# Tuning a nanobody against YggL

The starting design was a nanobody (VHH) modelled against the 50S ribosome-binding protein YggL from Achromobacter.

Target sequence: MQLYAAAHKPPSHLLDFIAREVSVRTYRSIAPVNGRLRQLNRRQRKKLHVGEFQELHFEVRGSLVSGIDEDAFLDEFIAWIESCNLYFAGGFNEGEIGGIVLAGVGSPTEEQRQSVVRWFKERPEVAEVEAGNFQDSFYGYD

Starting nanobody: QVQLQESGGGLVQAGGSLRLSCAASGSILSIDIMGWYRQAPGKQREFVAISKGENTLYAGSVKGRFTISRDNAKNTVYLQMNSLEPEDTAVYYCNVNKDKDQYWGQGTQVTVSA

Here is the predicted structure of the unmutated complex.
């Protein structure tokens, strides 16, 4: 029944967001696809998080050079990403920052995903960055 | 592999200046990040300055006094250290990041006398 596996301790407001999304979900059943979406009205599509109400996220991971104040870096990243109406749930593990990026409303765009990658690439303390593909926040992970 | 050679350390009076150099050799393609760290006796190694592309980052204790620069044609990074204080006494290490690997120099001693 869990939509997210929390890999790291997320901020409390993201915990509330994730918990709320899990509690709204009545099934981990397959989302209605293709030929079935025309049978759902707008209220049903919103409740099921399908069609125009699909919510996506993406993973981002960055490796840092040695000796960096990881908390200060994370604070700067959080401040920046929230200024873009995006949210990050993740943390540090062995010199690597990693987690998921969520939109405050709906899904991140490809332009926003590239903006996150660019932000990491331009930081002097970041040696490498990778961003994952968009994944549905309510139905199965690939 | 990348080999690093630091130079320019030495003994200097407080208020003086030194310029450190670090030349990278070997498999030097794709060196993106070059920087300086230091370790004083009895302390942990700390970051001093980093250069990546046109961007730089300085430790708060050296900002305004130290300047990092690089010559990409020579794969060399410099640290101009001005207004030196006895607290700057340390072994200074060059560090580079190539792709996901880190390389360190052997270090050069900087001693600032009162």
């Amino acid at each position: 029944m869990q939509l997210y596996a929390a890999a790291h301790k997320p901020p409390s407001h993201l915990l509330d967001f994730i918990a709320r999304e899990v509690s709204v979900r009545t099934y981990r059943s397959i989302a209605p696809v293709n030929g079935r979406l025309r049978q759902l009205n707008r209220r049903q599509r919103k409740k099921l998080h399908v069609g125009e109400f699909q919510e996506l996220h993406f993973e981002v991971r960055g490796s840092l050079v040695s000796g960096i104040d990881e908390d200060a870096f994370l604070d700067e990243f959080i401040a920046w990403i929230e200024s873009c109406n995006l949210y990050f749930a993740g943390g540090f593990n062995e010199g690597e920052i990693g987690g998921i990026v969520l939109a405050g409303v709906g899904s991140p765009t490809e332009e926003q995903r590239q903006s996150v990658v660019r932000w990491f690439k331009e930081r002097p303390e970041v040696a490498e960055v990778e961003a994952g593909n968009f994944q549905d926040s309510f139905y199965g992970y690939d | 592999q990348v080999q690093l050679q630091e130079s320019g350390g030495g003994l200097v009076q407080a208020g003086g200046s030194l310029r450190l150099s670090c030349a990278a050799s070997g498999s030097i393609l794709s060196i993106d990040i070059m920087g300086w760290y230091r370790q004083a006796p009895g302390k942990q190694r700390e970051f001093v300055a980093i250069s990546k592309g046109e961007n730089t980052l300085y430790a708060g204790s050296v900002k305004g006094r130290f300047t990092i620069s690089r010559d990409n044609a020579k794969n060399t990074v410099y640290l101009q250290m001005n207004s030196l204080e006895p607290e700057d006494t340390a072994v200074y290490y060059c560090n580079v990041n190539k792709d996901k690997d880190q390389y360190w120099g052997q270090g050069t001693q900087v001693t600032v006398s009162a």

Residues are numbered sequentially along each chain, without an antibody numbering scheme. All structures and mutation effects described here were computed, not measured.

The nanobody sat across two neighboring stretches of the target. At the first, a loop, binder Y37 hydrogen-bonded to the backbone of target S66, binder Q102 also bonded to S66, and binder F47 rested on target G67. At the second, CDR2 residues I50, K52, N55 and L57 surrounded target P124. Binder K52 hydrogen-bonded to the backbone of target K121, R123 and V126, and binder N55 to that of E122. Binder I33 in CDR1 bridged the stretches at target V65 and A127, while K100 in CDR3 lay against target E128.

Each round mutated the working design, the best nanobody so far, and was judged against it.

## Round 1: K100R/Q102E

The CDR3 pair K100R/Q102E was favored by the calculation and became the working design. Lysine had only leaned on target E128, whereas arginine added salt bridges to E128 and E96, as its broad, charged tip is well suited to do. Binder E102 kept the hydrogen bond to target S66. The salt bridges offered a plausible explanation, though either mutation could have contributed.

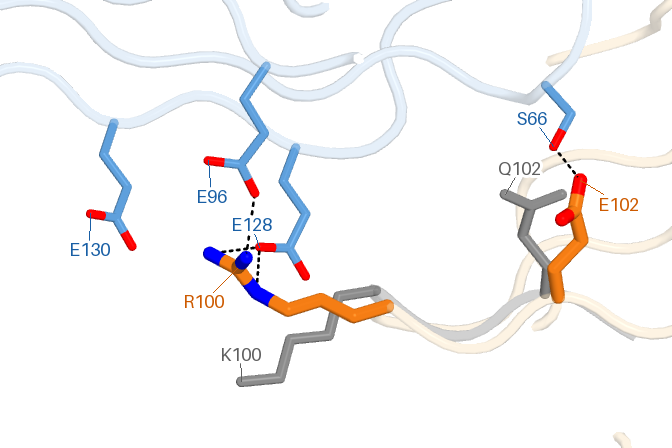
K100R/Q102E beside target S66, E96, E128 and E130, with old side chains in gray, new ones in orange and target residues in blue. Dashes in these pictures mark polar contacts in a single prediction; the text follows the consensus of the predictions, so the two can differ.

## Round 2: E102T

E102T, made alone, was expected to reduce affinity. Glutamate had hydrogen-bonded to target S66, but with threonine the nanobody could not be placed reliably. Threonine can also form hydrogen bonds, so its shorter reach or lack of charge may have mattered. E102 stayed.

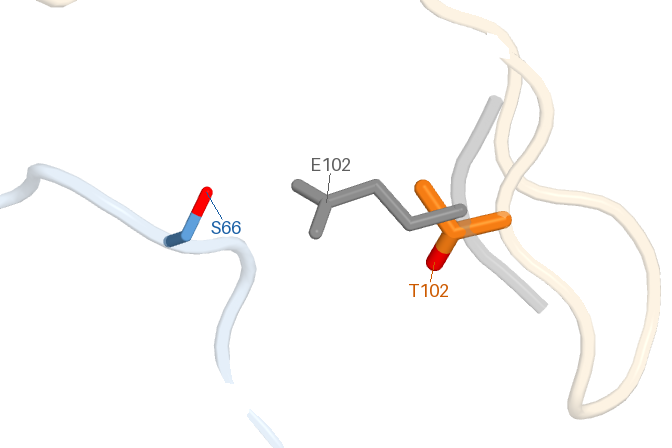
E102T next to target S66.

## Round 3: R100Y/E102H

The calculation strongly disfavored R100Y/E102H, and no dependable binding mode emerged. Tyrosine could not replace the arginine's salt bridges to target E96 and E128, while histidine displaced the glutamate that bonded to target S66. Either change might have been responsible, and both were dropped.

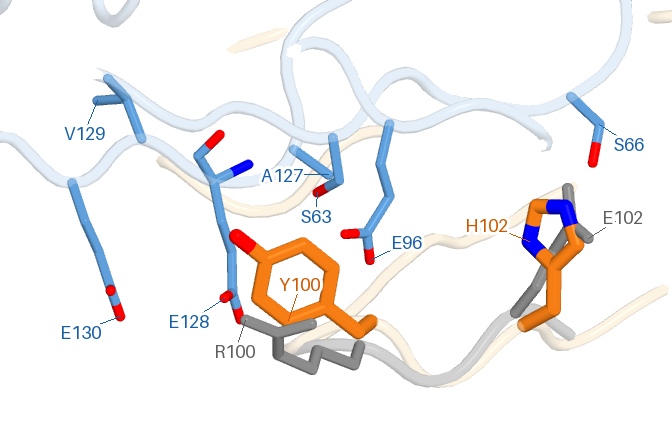
R100Y/E102H laid onto the earlier pose, near target S66, E96, E128 and E130.

## Round 4: K52E/E102Y

K52E in CDR2, with E102Y in CDR3, was expected to reduce affinity sharply. The variant's placement was uncertain. Binder K52 had donated hydrogen bonds to the backbone of target K121, R123 and V126, which a negatively charged glutamate cannot do. That was a likely cost, but the tyrosine facing target S66 could have added to it.

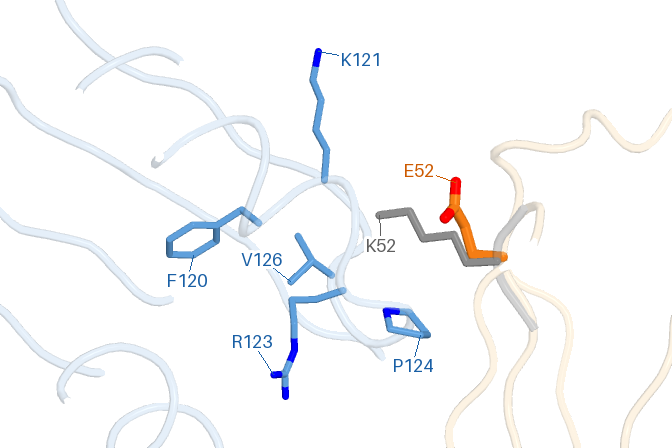
K52E laid onto the earlier pose, among target F120, K121, R123, P124 and V126.

## Round 5: L57V

The single CDR2 mutation L57V was expected to enhance affinity and entered the working design. Valine covered target P124 and E125 just as leucine had, while binder R100 lost its salt bridge to target E96. These contacts did not explain the gain, but they suggested that the E96 bridge was dispensable.

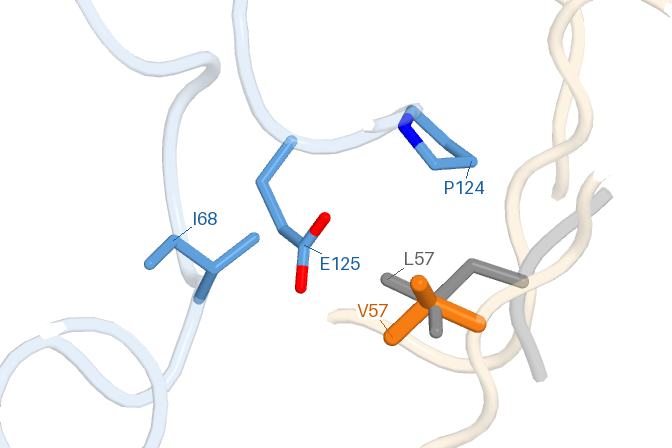
L57V beside target I68, P124 and E125.

## Round 6: I33Y/S51N

Combining I33Y in CDR1 with S51N in CDR2 was heavily disfavored, and the complex could not be modelled with confidence. Isoleucine had fitted against the small hydrophobic side chains of target V65 and A127, where a tyrosine ring may have been too bulky. Binder S51 had only grazed target P124, although its replacement could also have mattered.

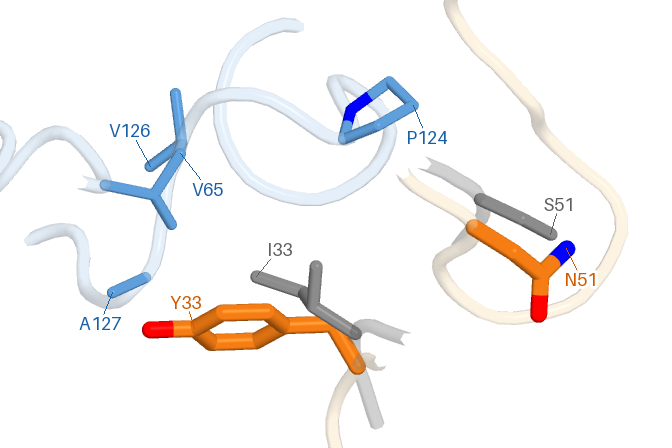
I33Y/S51N near target V65, P124, V126 and A127.

## Round 7: N97S/E102D

A large drop in affinity was expected from the CDR3 pair N97S/E102D, which gave no trustworthy pose. Binder N97 had rested on target V65, and E102 by now only brushed target S66. Both mutations shortened a side chain and may have pulled it out of reach. Preserving the negative charge at 102 was not enough to sustain this pair.

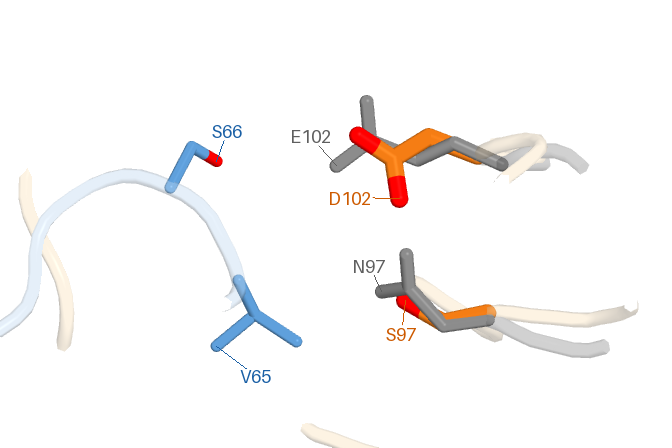
N97S/E102D laid onto the earlier pose, facing target V65 and S66.

## Round 8: I31K/I50S

I31K in CDR1 and I50S in CDR2 were together favored by the calculation, and both were carried forward. Position 31 made no lasting target contact before or after. At 50, serine traded the isoleucine's packing against target P124 and E125 for a hydrogen bond to the P124 backbone, and binder K52 settled against target R123. A small hydroxyl side chain plausibly suited this backbone site, though I50S was not tested alone.

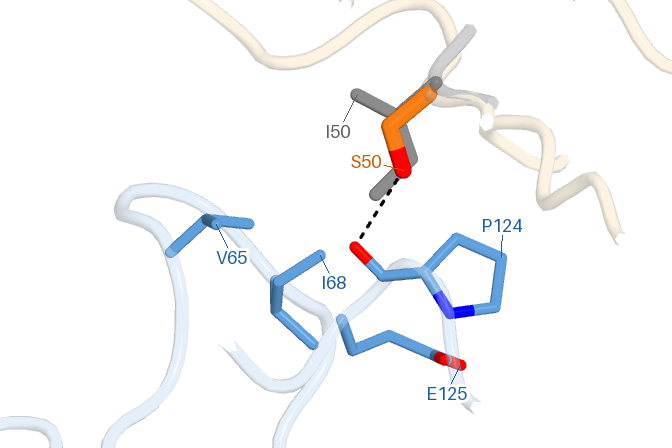
I50S among target V65, I68, P124 and E125.

## Round 9: K52E/V57H

The CDR2 pair K52E/V57H was strongly disfavored and left the binding mode unresolved. Lysine had bonded to the backbone of target K121 and V126, and valine had covered target P124 and E125. As in round 4, glutamate would have presented a negative charge to backbone oxygens, making K52E the likelier cause. The histidine's own effect could not be separated.

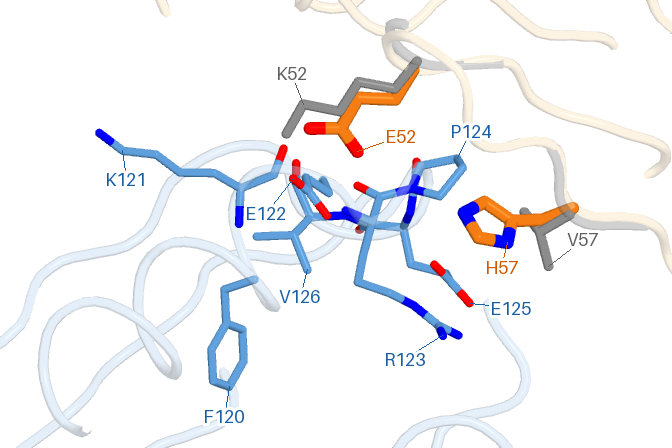
K52E/V57H laid onto the earlier pose, along target F120 through V126.

## Round 10: I33Q/N97T

I33Q/N97T was expected to reduce affinity greatly. Binder I33 had packed against target V65 and A127, with N97 at the margin of the same patch, and the variant found no reliable position. Placing a polar glutamine on that hydrophobic surface may have been costly, as may introducing a branched threonine beside it.

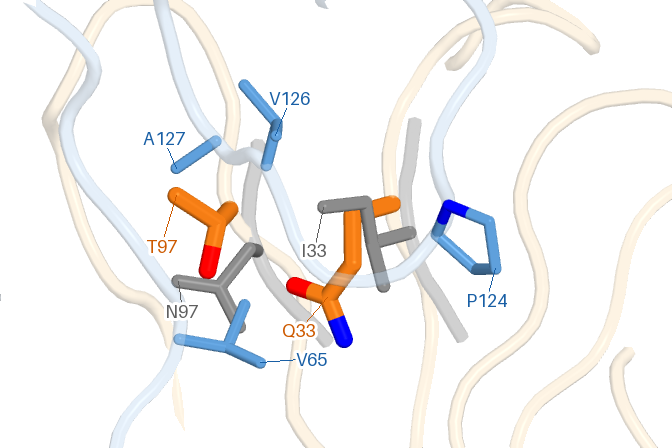
I33Q/N97T near target V65, P124, V126 and A127.

## Round 11: I33L/R100D

The calculation disfavored I33L/R100D by a wide margin and offered no convincing complex. Aspartate would have put a negative charge where arginine had paired with target E128, inviting repulsion. Leucine kept position 33 hydrophobic, but it branches farther from the backbone than isoleucine and may have fitted target V65 and A127 differently.

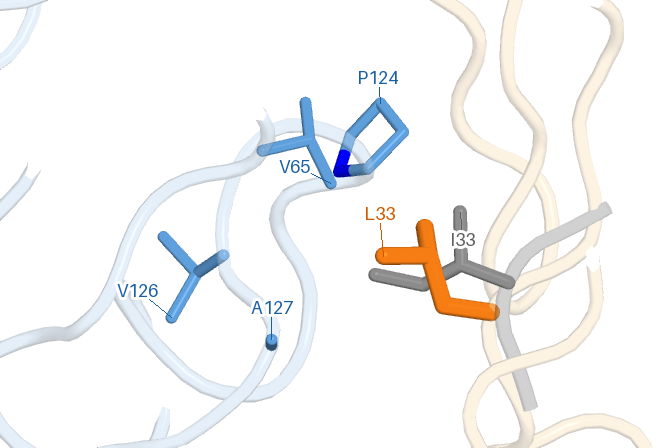
I33L beside target V65, P124, V126 and A127.

## Round 12: S50P/S51Y

For the adjacent CDR2 mutations S50P/S51Y, a steep loss of affinity was expected. Proline still touched target P124 but, having no donor group, gave up the serine's hydrogen bond to its backbone. Tyrosine at 51 remained as peripheral as serine. Binder N97 gained contact with target V65, while K52 lost contact with target R123. The missing bond or a distorted CDR2 could have accounted for the result.

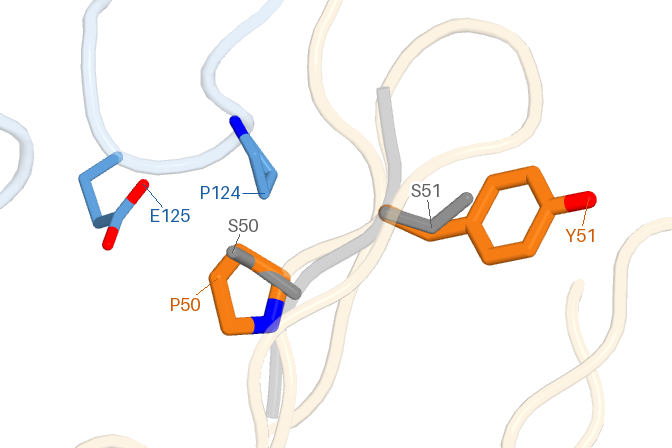
S50P/S51Y next to target P124 and E125.

## Round 13: N55Y/E102Q

N55Y in CDR2, paired with the reversion E102Q, was strongly disfavored. Asparagine had hydrogen-bonded to the backbone of target E122. Tyrosine stayed against P124, bonded to the E122 side chain instead and packed against it, while binder K52 slipped off target R123. Position 102 remained marginal to target S66. The backbone bond may have been worth more than the added packing, though the lost charge at 102 could also have counted.

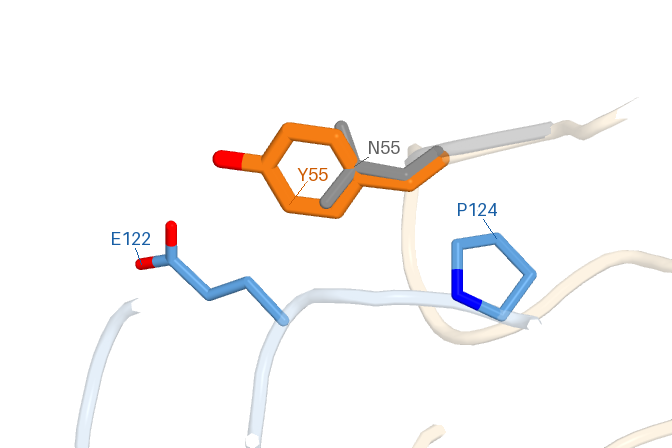
N55Y beside target E122 and P124.

## Round 14: S51H/E102H

S51H/E102H was expected to reduce affinity substantially, and its pose was too uncertain to interpret. Binder S51 had only skimmed target P124, and E102 had only skimmed target S66, so direct contacts explained little. A larger residue at 51 might have disturbed the shape of CDR2.

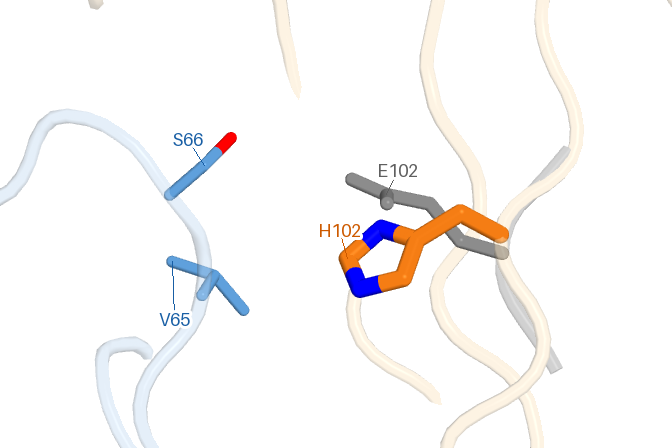
E102H laid onto the earlier pose, near target V65 and S66.

## Round 15: I33V/V57H

I33V/V57H was favored by the calculation and became the working design. The smaller valine at 33 kept target V65 but released A127, and binder N97 now packed against both. Histidine at 57 preserved the contacts with target P124 and E125 and added a hydrogen bond to E125, which valine's side chain could not offer. Binder S50 drew against target P124, although R100 lost its salt bridge to target E128. Both mutations may have helped, and the result pointed further toward K52E as the problem in round 9.

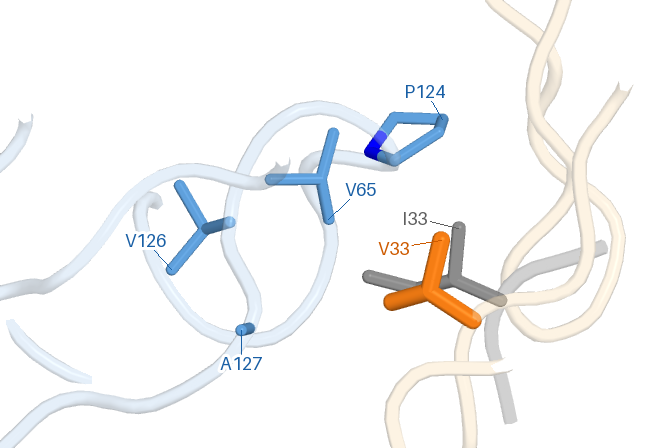
I33V beside target V65, P124, V126 and A127.

## Round 16: S50N/K52R

The CDR2 pair S50N/K52R was expected to reduce affinity and was not kept. Asparagine retained the bond to the target P124 backbone, and arginine bonded to the backbone of target R123 as well as K121 and V126. Binder Y37 gained a hydrogen bond to target S66, and R100 regained its bridge to E128. However, binder V33, H57 and N97 lost their packing against target V65, P124 and A127, respectively. The larger side chains may have pried the surfaces apart.

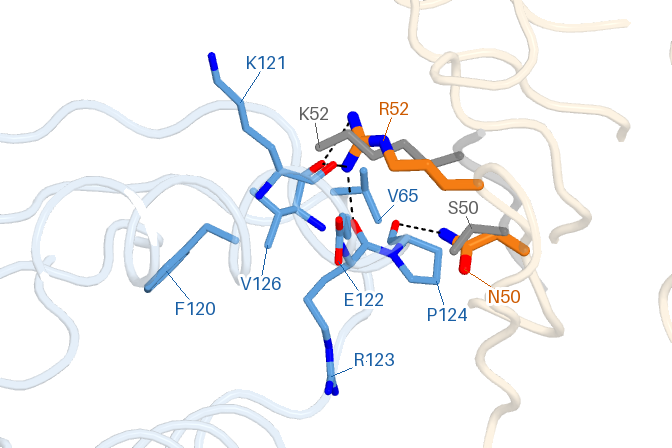
S50N/K52R near target V65, K121, E122, R123, P124 and V126.

## Round 17: V33N/T56L

V33N in CDR1 with T56L in CDR2 was heavily disfavored. The nanobody shifted on the target: asparagine bonded to target N133 where valine had packed against V65, and position 56 moved from the edge of target P124 to the edge of G140 and D142. Losing the hydrophobic contact at 33 may have loosened the original pose, though T56L could have played a part.

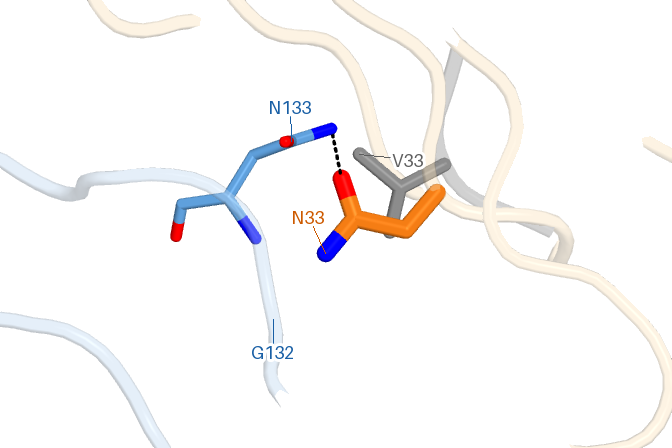
V33N near target G132 and N133, with the old binder laid onto the new pose.

## Round 18: S50N/D99I

S50N in CDR2 with D99I in CDR3 was expected to reduce affinity markedly. Asparagine again kept the contacts with target P124, and position 99 stayed at the fringe of target E128. Binder Y37 gained a hydrogen bond to target S66, but N97 left target A127, and R100 lost both its packing against target E128 and a salt bridge to E130. D99I may have rearranged CDR3, although N97 had also left A127 in the other S50N variant.

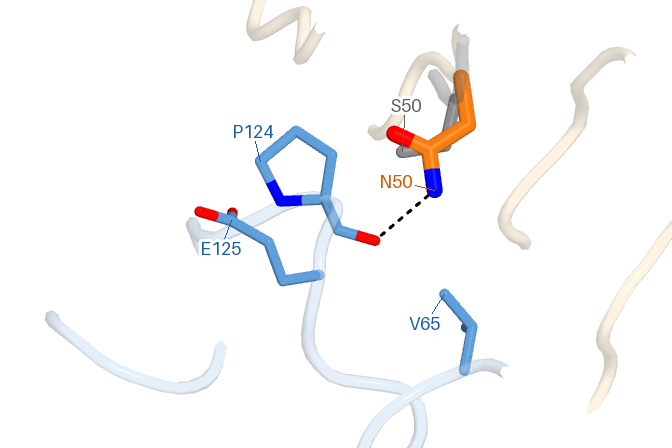
S50N near target V65, P124 and E125.

## The resulting design

The best design came from round 15 and differed from the start by I31K/I33V/I50S/L57H/K100R/Q102E. It had a confidently modelled interface and was expected to have much higher affinity than the starting nanobody.

Final nanobody: QVQLQESGGGLVQAGGSLRLSCAASGSILSKDVMGWYRQAPGKQREFVASSKGENTHYAGSVKGRFTISRDNAKNTVYLQMNSLEPEDTAVYYCNVNKDRDEYWGQGTQVTVSA

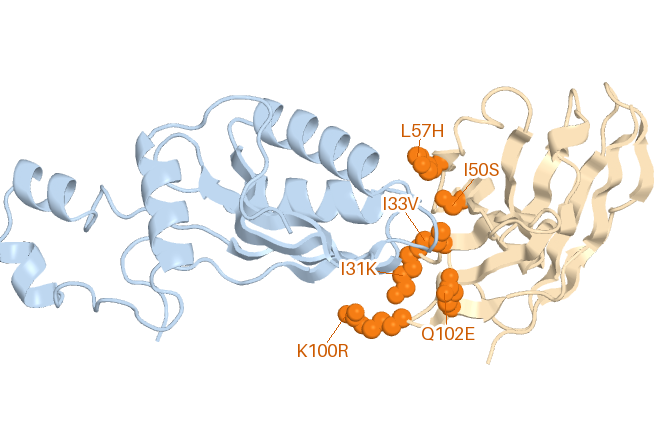
The whole final complex, with the target in pale blue, the binder in pale orange and side chains that differ from the start as orange spheres.

## What the predictions favored against YggL

Most mutations came in pairs, so these preferences are largely inferred.

Around target P124, the predictions favored compact packing and hydrogen-bond donors aimed at the backbone. The binder supplied a small serine at 50 for P124, lysine at 52 for K121 and V126, and asparagine at 55 for E122. Valine outperformed leucine at 57, and histidine there could also bond to target E125.

At target V65 and A127, they favored valine or isoleucine at binder position 33, supported by N97. Framework Y37 and F47, never mutated, covered target S66 through I68. In CDR3, the preferred residues were arginine at 100, facing the acidic target E128 and E130, and glutamate at 102, bonding to target S66.

The predictions argued against acidic residues at binder positions 52 or 100, aromatic or polar residues at 33, proline or asparagine at 50, larger residues at 51, and replacing E102. Extra hydrogen bonds did not appear to compensate when close packing was lost elsewhere.